# Fitting a minibinder to a ribonucleotide reductase subunit

Our target, the beta subunit of a Pseudomonas ribonucleotide-diphosphate reductase: TVDTDKELLRNLVAYYCVLEGIFFYCGFTQILSMGRRNKMTGVAEQFQYILRDESMHLNFGIDVINQIKIENPHLWDAEMKEEATQMILQGTQLEIEYARDTMPRGVLGMNAAMMEDYLKFIANRRLSQIGLKEEYPGTTNPFPWMSEIMDLKKEKNFFETRVIEYQTGGAIPVDERDHGLEEREELL

Our starting binder, 65 residues long: LTKEEAKRHIIEKVQFMVDILERAYDDLDDDDDDDDDEDKEIIEYLIDFLENRLPRYLKFIDKVF

The site is mostly helical. On the target, Y15, L19, F23, F24, F28 and F47 offer a broad nonpolar surface, with the acids E20, E54 and E95 nearby and further patches around M34 and Y98. The binder lays two helices across it.

All the structures and binding outcomes here are computed, not measured. Mutations always refer to the binder, and we compare each design with the best so far, the incumbent.

## 1. L46→H/R56→E/Y57→H

For this binder, L46→H/R56→E/Y57→H is predicted to be binding-neutral. H46 keeps the leucine's neighbours, target Q30, I31 and M34, while E56 moves from target Y98 to L94. H57 gives up the tyrosine's hydrogen bond to the backbone of target F23 and makes one to E95. These exchanges may simply cancel. The starting design remains the incumbent.

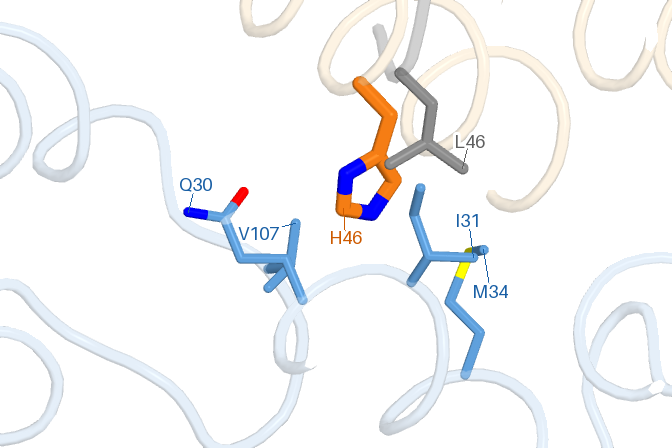
L46→H beside target Q30, I31 and M34, with the old side chain gray, the new one orange and the target's residues blue. Throughout, dashed lines are the polar contacts of just the one model drawn; only those that persist from model to model count as bonds in the text.

## 2. V14→T/M17→Y

Introduce V14→T/M17→Y and what you get is a predicted improvement in binding. On the first helix, Y17 keeps the methionine's contacts with target F24, F28 and F47, adds I50, and hydrogen-bonds to E54. Tyrosine suits such a place, with a ring for the nonpolar residues and a hydroxyl for the acid. T14 only grazes target F24, where valine sat snugly, so Y17 is the likelier contributor, though we can't separate them. We carry both forward.

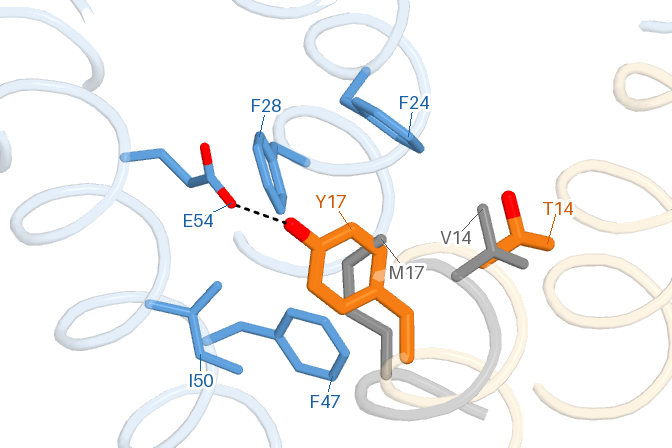
M17→Y and V14→T with target F24, F28, F47, I50 and E54.

## 3. A6→Y/Y57→I/K63→Q

Once A6→Y/Y57→I/K63→Q is in the sequence, expected affinity is lower. Y6 does reach target Y15, but binder L1 loses its contact there. I57 retains target F23 while losing F24 and the backbone hydrogen bond, and Q63 drops the lysine's hydrogen bond to target Q90. Any of these losses could matter, and we keep the incumbent.

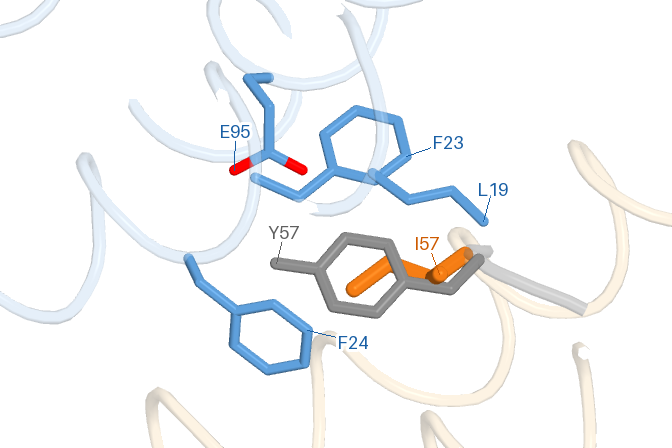
Y57→I near target L19, F23, F24 and E95.

## 4. H9→M/Y57→W/K63→R

Summary for H9→M/Y57→W/K63→R: a neutral change in predicted binding. M9 still rests against target Y15 but no longer hydrogen-bonds to it, and R63 lets go of target Q90. W57 covers target F23 and F24 as tyrosine did, and its indole can donate a hydrogen bond, here to E95. The larger ring appears to be tolerated, but the incumbent stands.

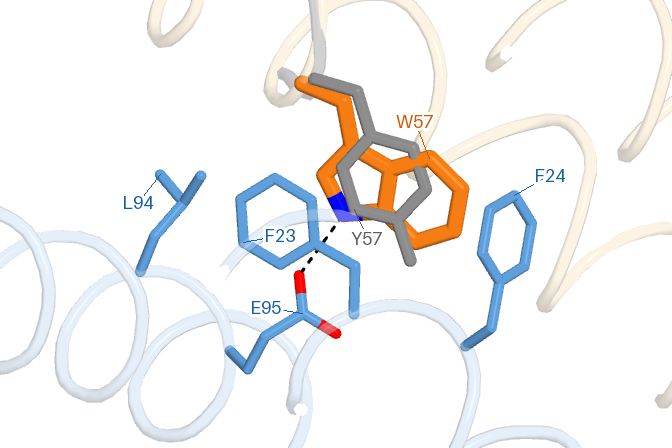
Y57→W among target F23, F24, L94 and E95.

## 5. Y57→M

For this binder, Y57→M is predicted to help binding, and this time we have a mutation on its own. Methionine gives up the hydrogen bond to the backbone of target F23, yet touches L19 as well as F23 and F24. I would infer that a flexible, unbranched chain fits this nonpolar patch more closely than a rigid ring or a branched isoleucine. This becomes our incumbent.

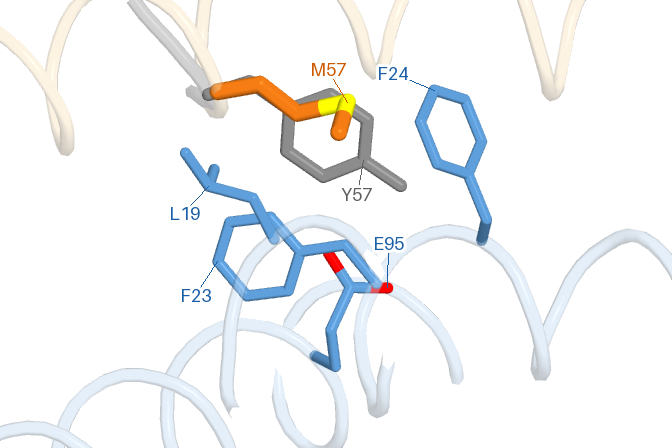
Y57→M with target L19, F23, F24 and E95.

## 6. N52→D

Introduce N52→D and the model gives you a decline in binding. Both side chains lie against target Y98, so that contact doesn't explain it. Nearby, though, binder Y45, F49 and R53 lose close contact with target Q30, C26 and E95, respectively. Perhaps a new negative charge, on an already acidic binder and near target E95, unsettles this part of the second helix. We keep N52.

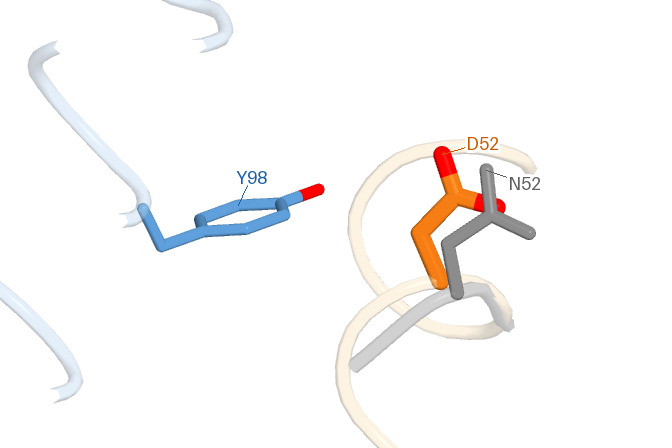
N52→D next to target Y98.

## 7. I10→V/E38→N/F65→V

With I10→V/E38→N/F65→V in the sequence, computed affinity is lower. V10 holds target L19 and F24 but falls short of Y15. Neutral N38 cannot keep the salt bridge to target K39, and V65, at the binder's tail, retains target N11 but loses A14. Each substitution shortens a side chain and removes something, so we can't yet assign the cost. None is kept.

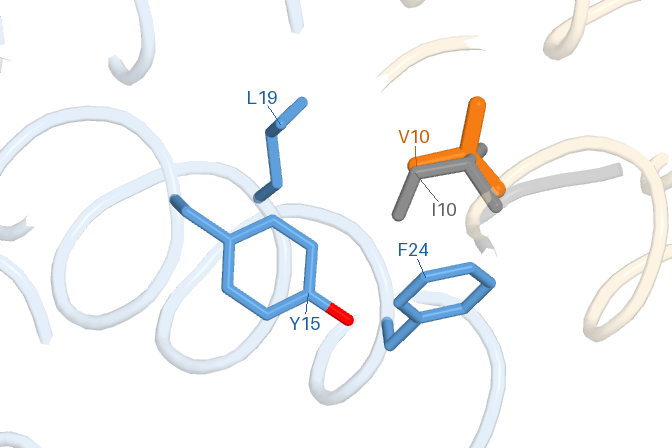
I10→V beside target Y15, L19 and F24.

## 8. A24→K/R53→L/F65→M

Summary for A24→K/R53→L/F65→M: a predicted improvement. Lysine's long aliphatic stem lets binder K24 lie along target M40 and V43, where alanine hardly reached. L53 abandons the arginine's polar contacts, including a salt bridge to target E95, and settles against F23 and F24. Binder R56 takes over that bridge, which may soften the loss. M65 keeps the phenylalanine's partners, target N11 and A14. The credit goes to the set, which is our new incumbent.

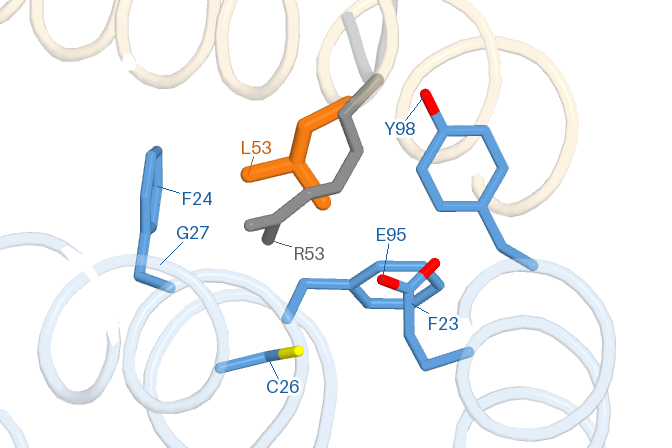
R53→L with target F23, F24, E95 and Y98.

## 9. I10→V/E38→V/I61→V

For this binder, I10→V/E38→V/I61→V comes out binding-neutral in the prediction. V10 touches target L19 and F24, and V61 keeps target L19. V38 loses the salt bridge to target K39 at no evident net cost. Since similar changes at positions 10 and 38 appear in design 7, suspicion there shifts toward F65→V, although the backgrounds differ. We stay with the incumbent.

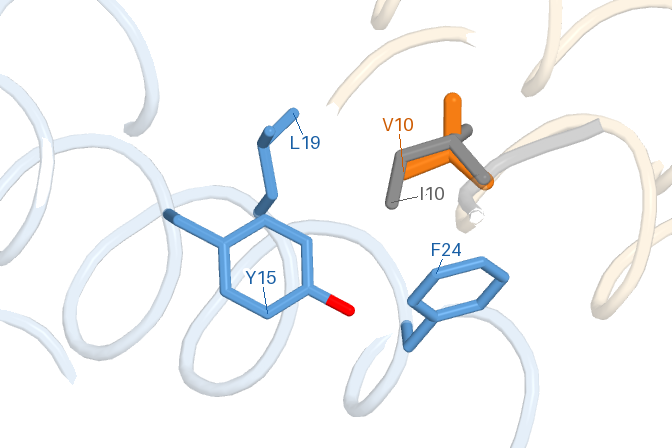
I10→V against target Y15, L19 and F24.

## 10. D35→A/M57→F/K63→Q

Introduce D35→A/M57→F/K63→Q and you get a decline in modelled binding. Position 35 has no lasting contact either way, and Q63 loses only a faint touch on target Q90. The visible change is F57, which keeps target L19 and F23 but trades F24 for L94 and E95. That fits a preference for methionine, but K63→Q also features in design 3, so it remains a suspect. We keep none of these.

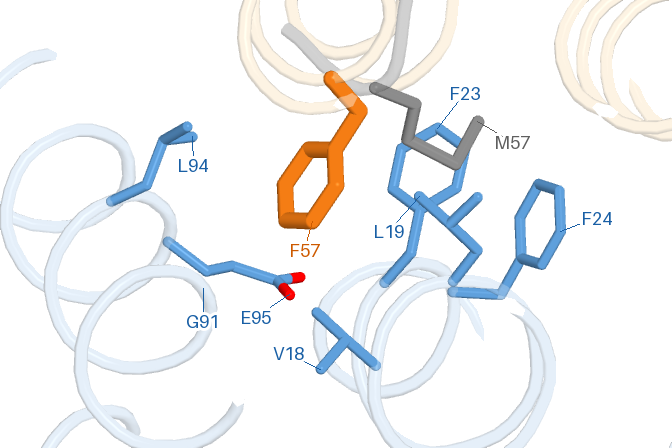
M57→F among target L19, F23, F24, L94 and E95.

## 11. L1→F/I42→L/R56→Y

Once L1→F/I42→L/R56→Y is in place, affinity is expected to be lower. F1 reproduces the leucine's contacts with target N11 and Y15. L42 swaps target M40 for K39, and Y56 stays against target L94 and Y98 but cannot form a salt bridge with E95. Binder L21 and K24 also slip off target F47 and M40, so the cost may be spread across the interface. The incumbent holds.

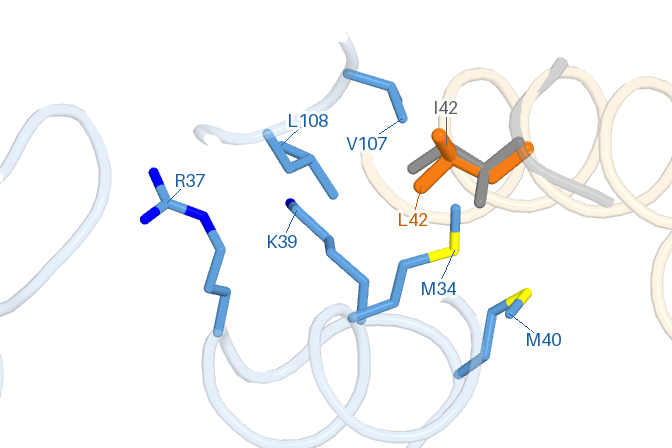
I42→L near target M34, K39, M40 and L108.

## 12. I10→V

Summary for I10→V alone: no real change in predicted binding. Valine keeps target F24 and picks up L19, while binder L53 and R56 lose contact with target F24 and L94, respectively. Both side chains are branched and nonpolar, and isoleucine's extra carbon seems to matter little here. I10 stays.

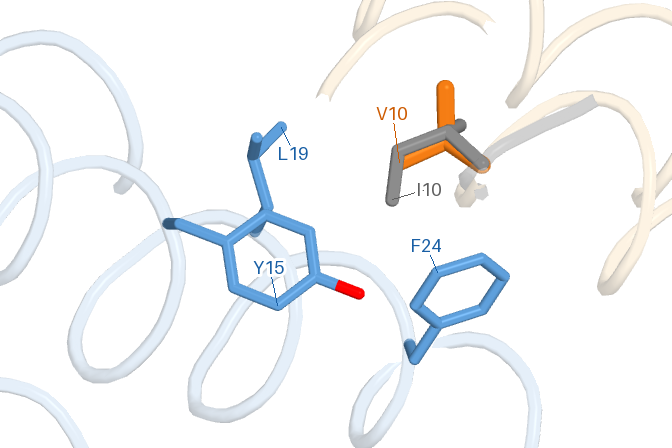
I10→V with target Y15, L19 and F24.

## 13. L1→M/Q15→L/L53→N

For this binder, L1→M/Q15→L/L53→N should help binding, by the calculation. M1 keeps the contact with target Y15 and the backbone hydrogen bond to N11. Binder L15 makes no lasting target contact, though leucine may stabilize its helix. N53 leaves target F23 and F24 and hydrogen-bonds to E95 and, through backbone, to Y98; binder R56 meanwhile loses its bridge to E95.

Position 53 thus lies between nonpolar and polar partners, and seems able to use either. We can't isolate the cause of the gain, and all three mutations enter the incumbent.

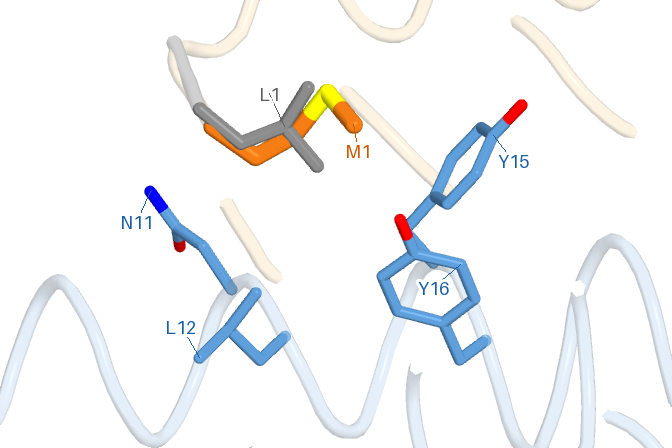
L1→M beside target N11, L12, Y15 and Y16.

## 14. D34→E/D36→N/F49→Y

Introduce D34→E/D36→N/F49→Y and what you get is no shift in predicted binding. Binder positions 34 and 36 stay clear of the target. Y49 sits as phenylalanine did, against target C26, G27 and Y98, with the same backbone hydrogen bond. The added hydroxyl finds no new partner, so the ring presumably does the work. The incumbent is unchanged.

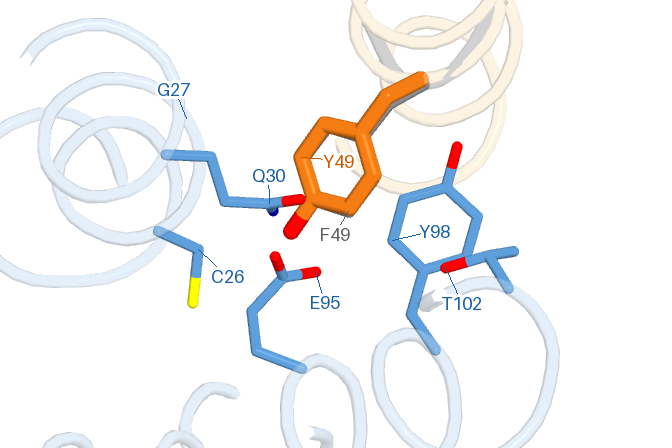
F49→Y with target C26, G27 and Y98.

## 15. I10→V/D29→M

With I10→V/D29→M in the sequence, modelled affinity is about the same. V10 loses target Y15 but holds L19 and F24. Position 29, on the first helix, has no persistent target contact as aspartate or methionine, which probably explains why so different a side chain passes unnoticed. We adopt neither.

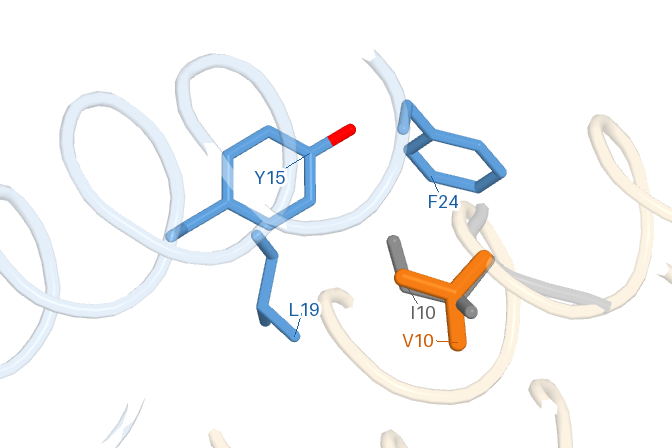
I10→V near target Y15, L19 and F24.

## 16. I10→V

Summary for I10→V, alone on the present incumbent: a neutral prediction. Valine again gives up target Y15 and keeps L19 and F24, while binder F60 gains target L94. This agrees with design 12 and suggests that contact between position 10 and target Y15 is dispensable. We retain isoleucine.

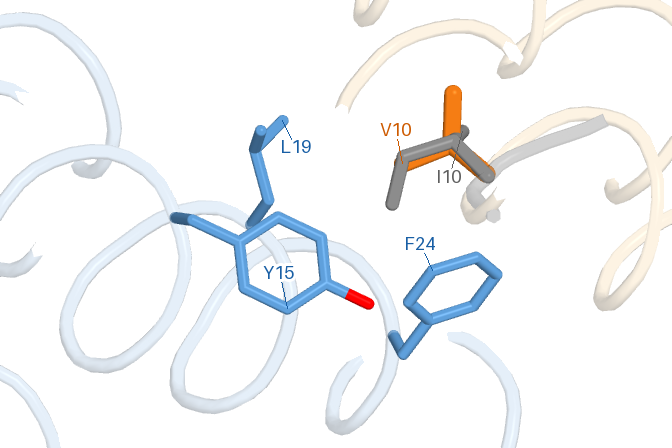
I10→V alongside target Y15, L19 and F24.

## 17. F49→D/K63→L/V64→I

For this binder, F49→D/K63→L/V64→I is predicted to hinder binding. D49 hydrogen-bonds to target Q30 and Y98 but uncovers C26 and G27, and binder N53 loses its hold on target Y98. L63 makes no lasting contact, and I64 keeps target M87. Having no side chain, the target's glycine leaves room for a ring to lie flat, and a small, charged aspartate is probably a poor substitute. The mutations aren't separated, however, and none is kept.

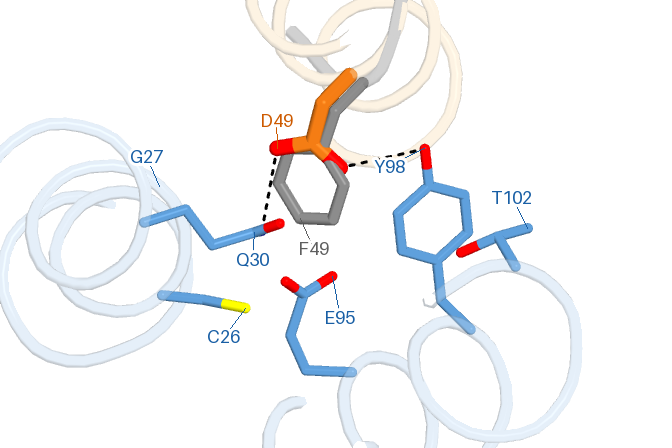
F49→D with target C26, G27, Q30 and Y98.

## 18. Y17→T/Y45→I

Introduce Y17→T/Y45→I and the prediction is a decline in binding. T17 reaches only target F47, losing F24, F28, I50 and the hydrogen bond to E54. I45 touches target V107, whereas tyrosine hydrogen-bonded to Q30 and spread over T102, M103, P104 and L108. Both shorter side chains leave surface uncovered, so both plausibly contribute. The tyrosines stay.

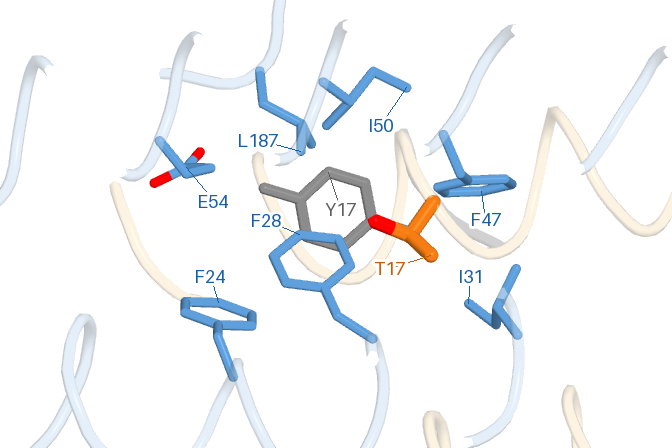
Y17→T among target F24, F28, F47, I50 and E54.

## What this target wants

The best overall is design 13, carrying L1→M/V14→T/Q15→L/M17→Y/A24→K/R53→N/Y57→M/F65→M. It is predicted to bind far better than the start, with a confidently modelled interface.

Its sequence: MTKEEAKRHIIEKTLFYVDILERKYDDLDDDDDDDDDEDKEIIEYLIDFLENNLPRMLKFIDKVM

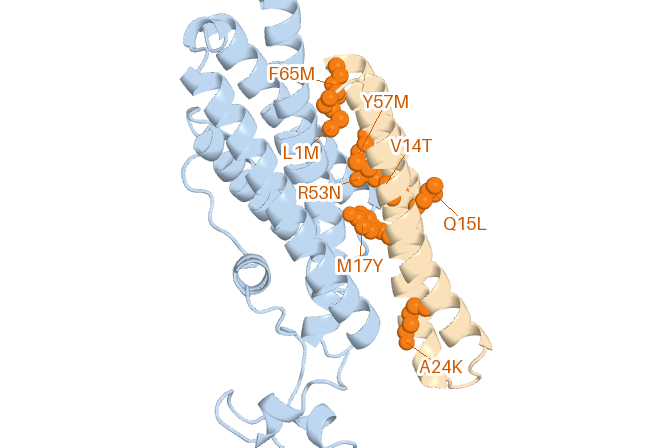
The whole final complex, with the target pale blue, the binder pale orange and side chains that differ from the start as orange spheres.

The predictions favor broad nonpolar coverage, with hydrogen bonds at its edges. On the binder's first helix, that means tyrosine at 17, spanning target F24, F28 and F47 and reaching E54. Position 10 takes isoleucine or valine, and K13 pairs with target E20 and E54, though it is never varied.

On the second helix, they favor flexible methionine at 57, against target L19, F23 and F24, the only gain traced to a single mutation. They also favor an aromatic ring at 49 over target C26 and G27, tyrosine at 45 near target Q30, and neutral asparagines at 52 and 53 beside target Y98. Binder I42, L46 and F60 extend the nonpolar face, while K24 and M65 cover its edges, though their separate worth is unknown.

The predictions argue against aspartate at 52 and, less directly, against aspartate at 49, short side chains at 17, 45 or 65, and isoleucine or phenylalanine at 57. Every design that removes the positive charge at 63 also has weaker predicted binding, though always alongside other mutations. Changes away from the interface, at 29, 34 and 36, appear to offer little.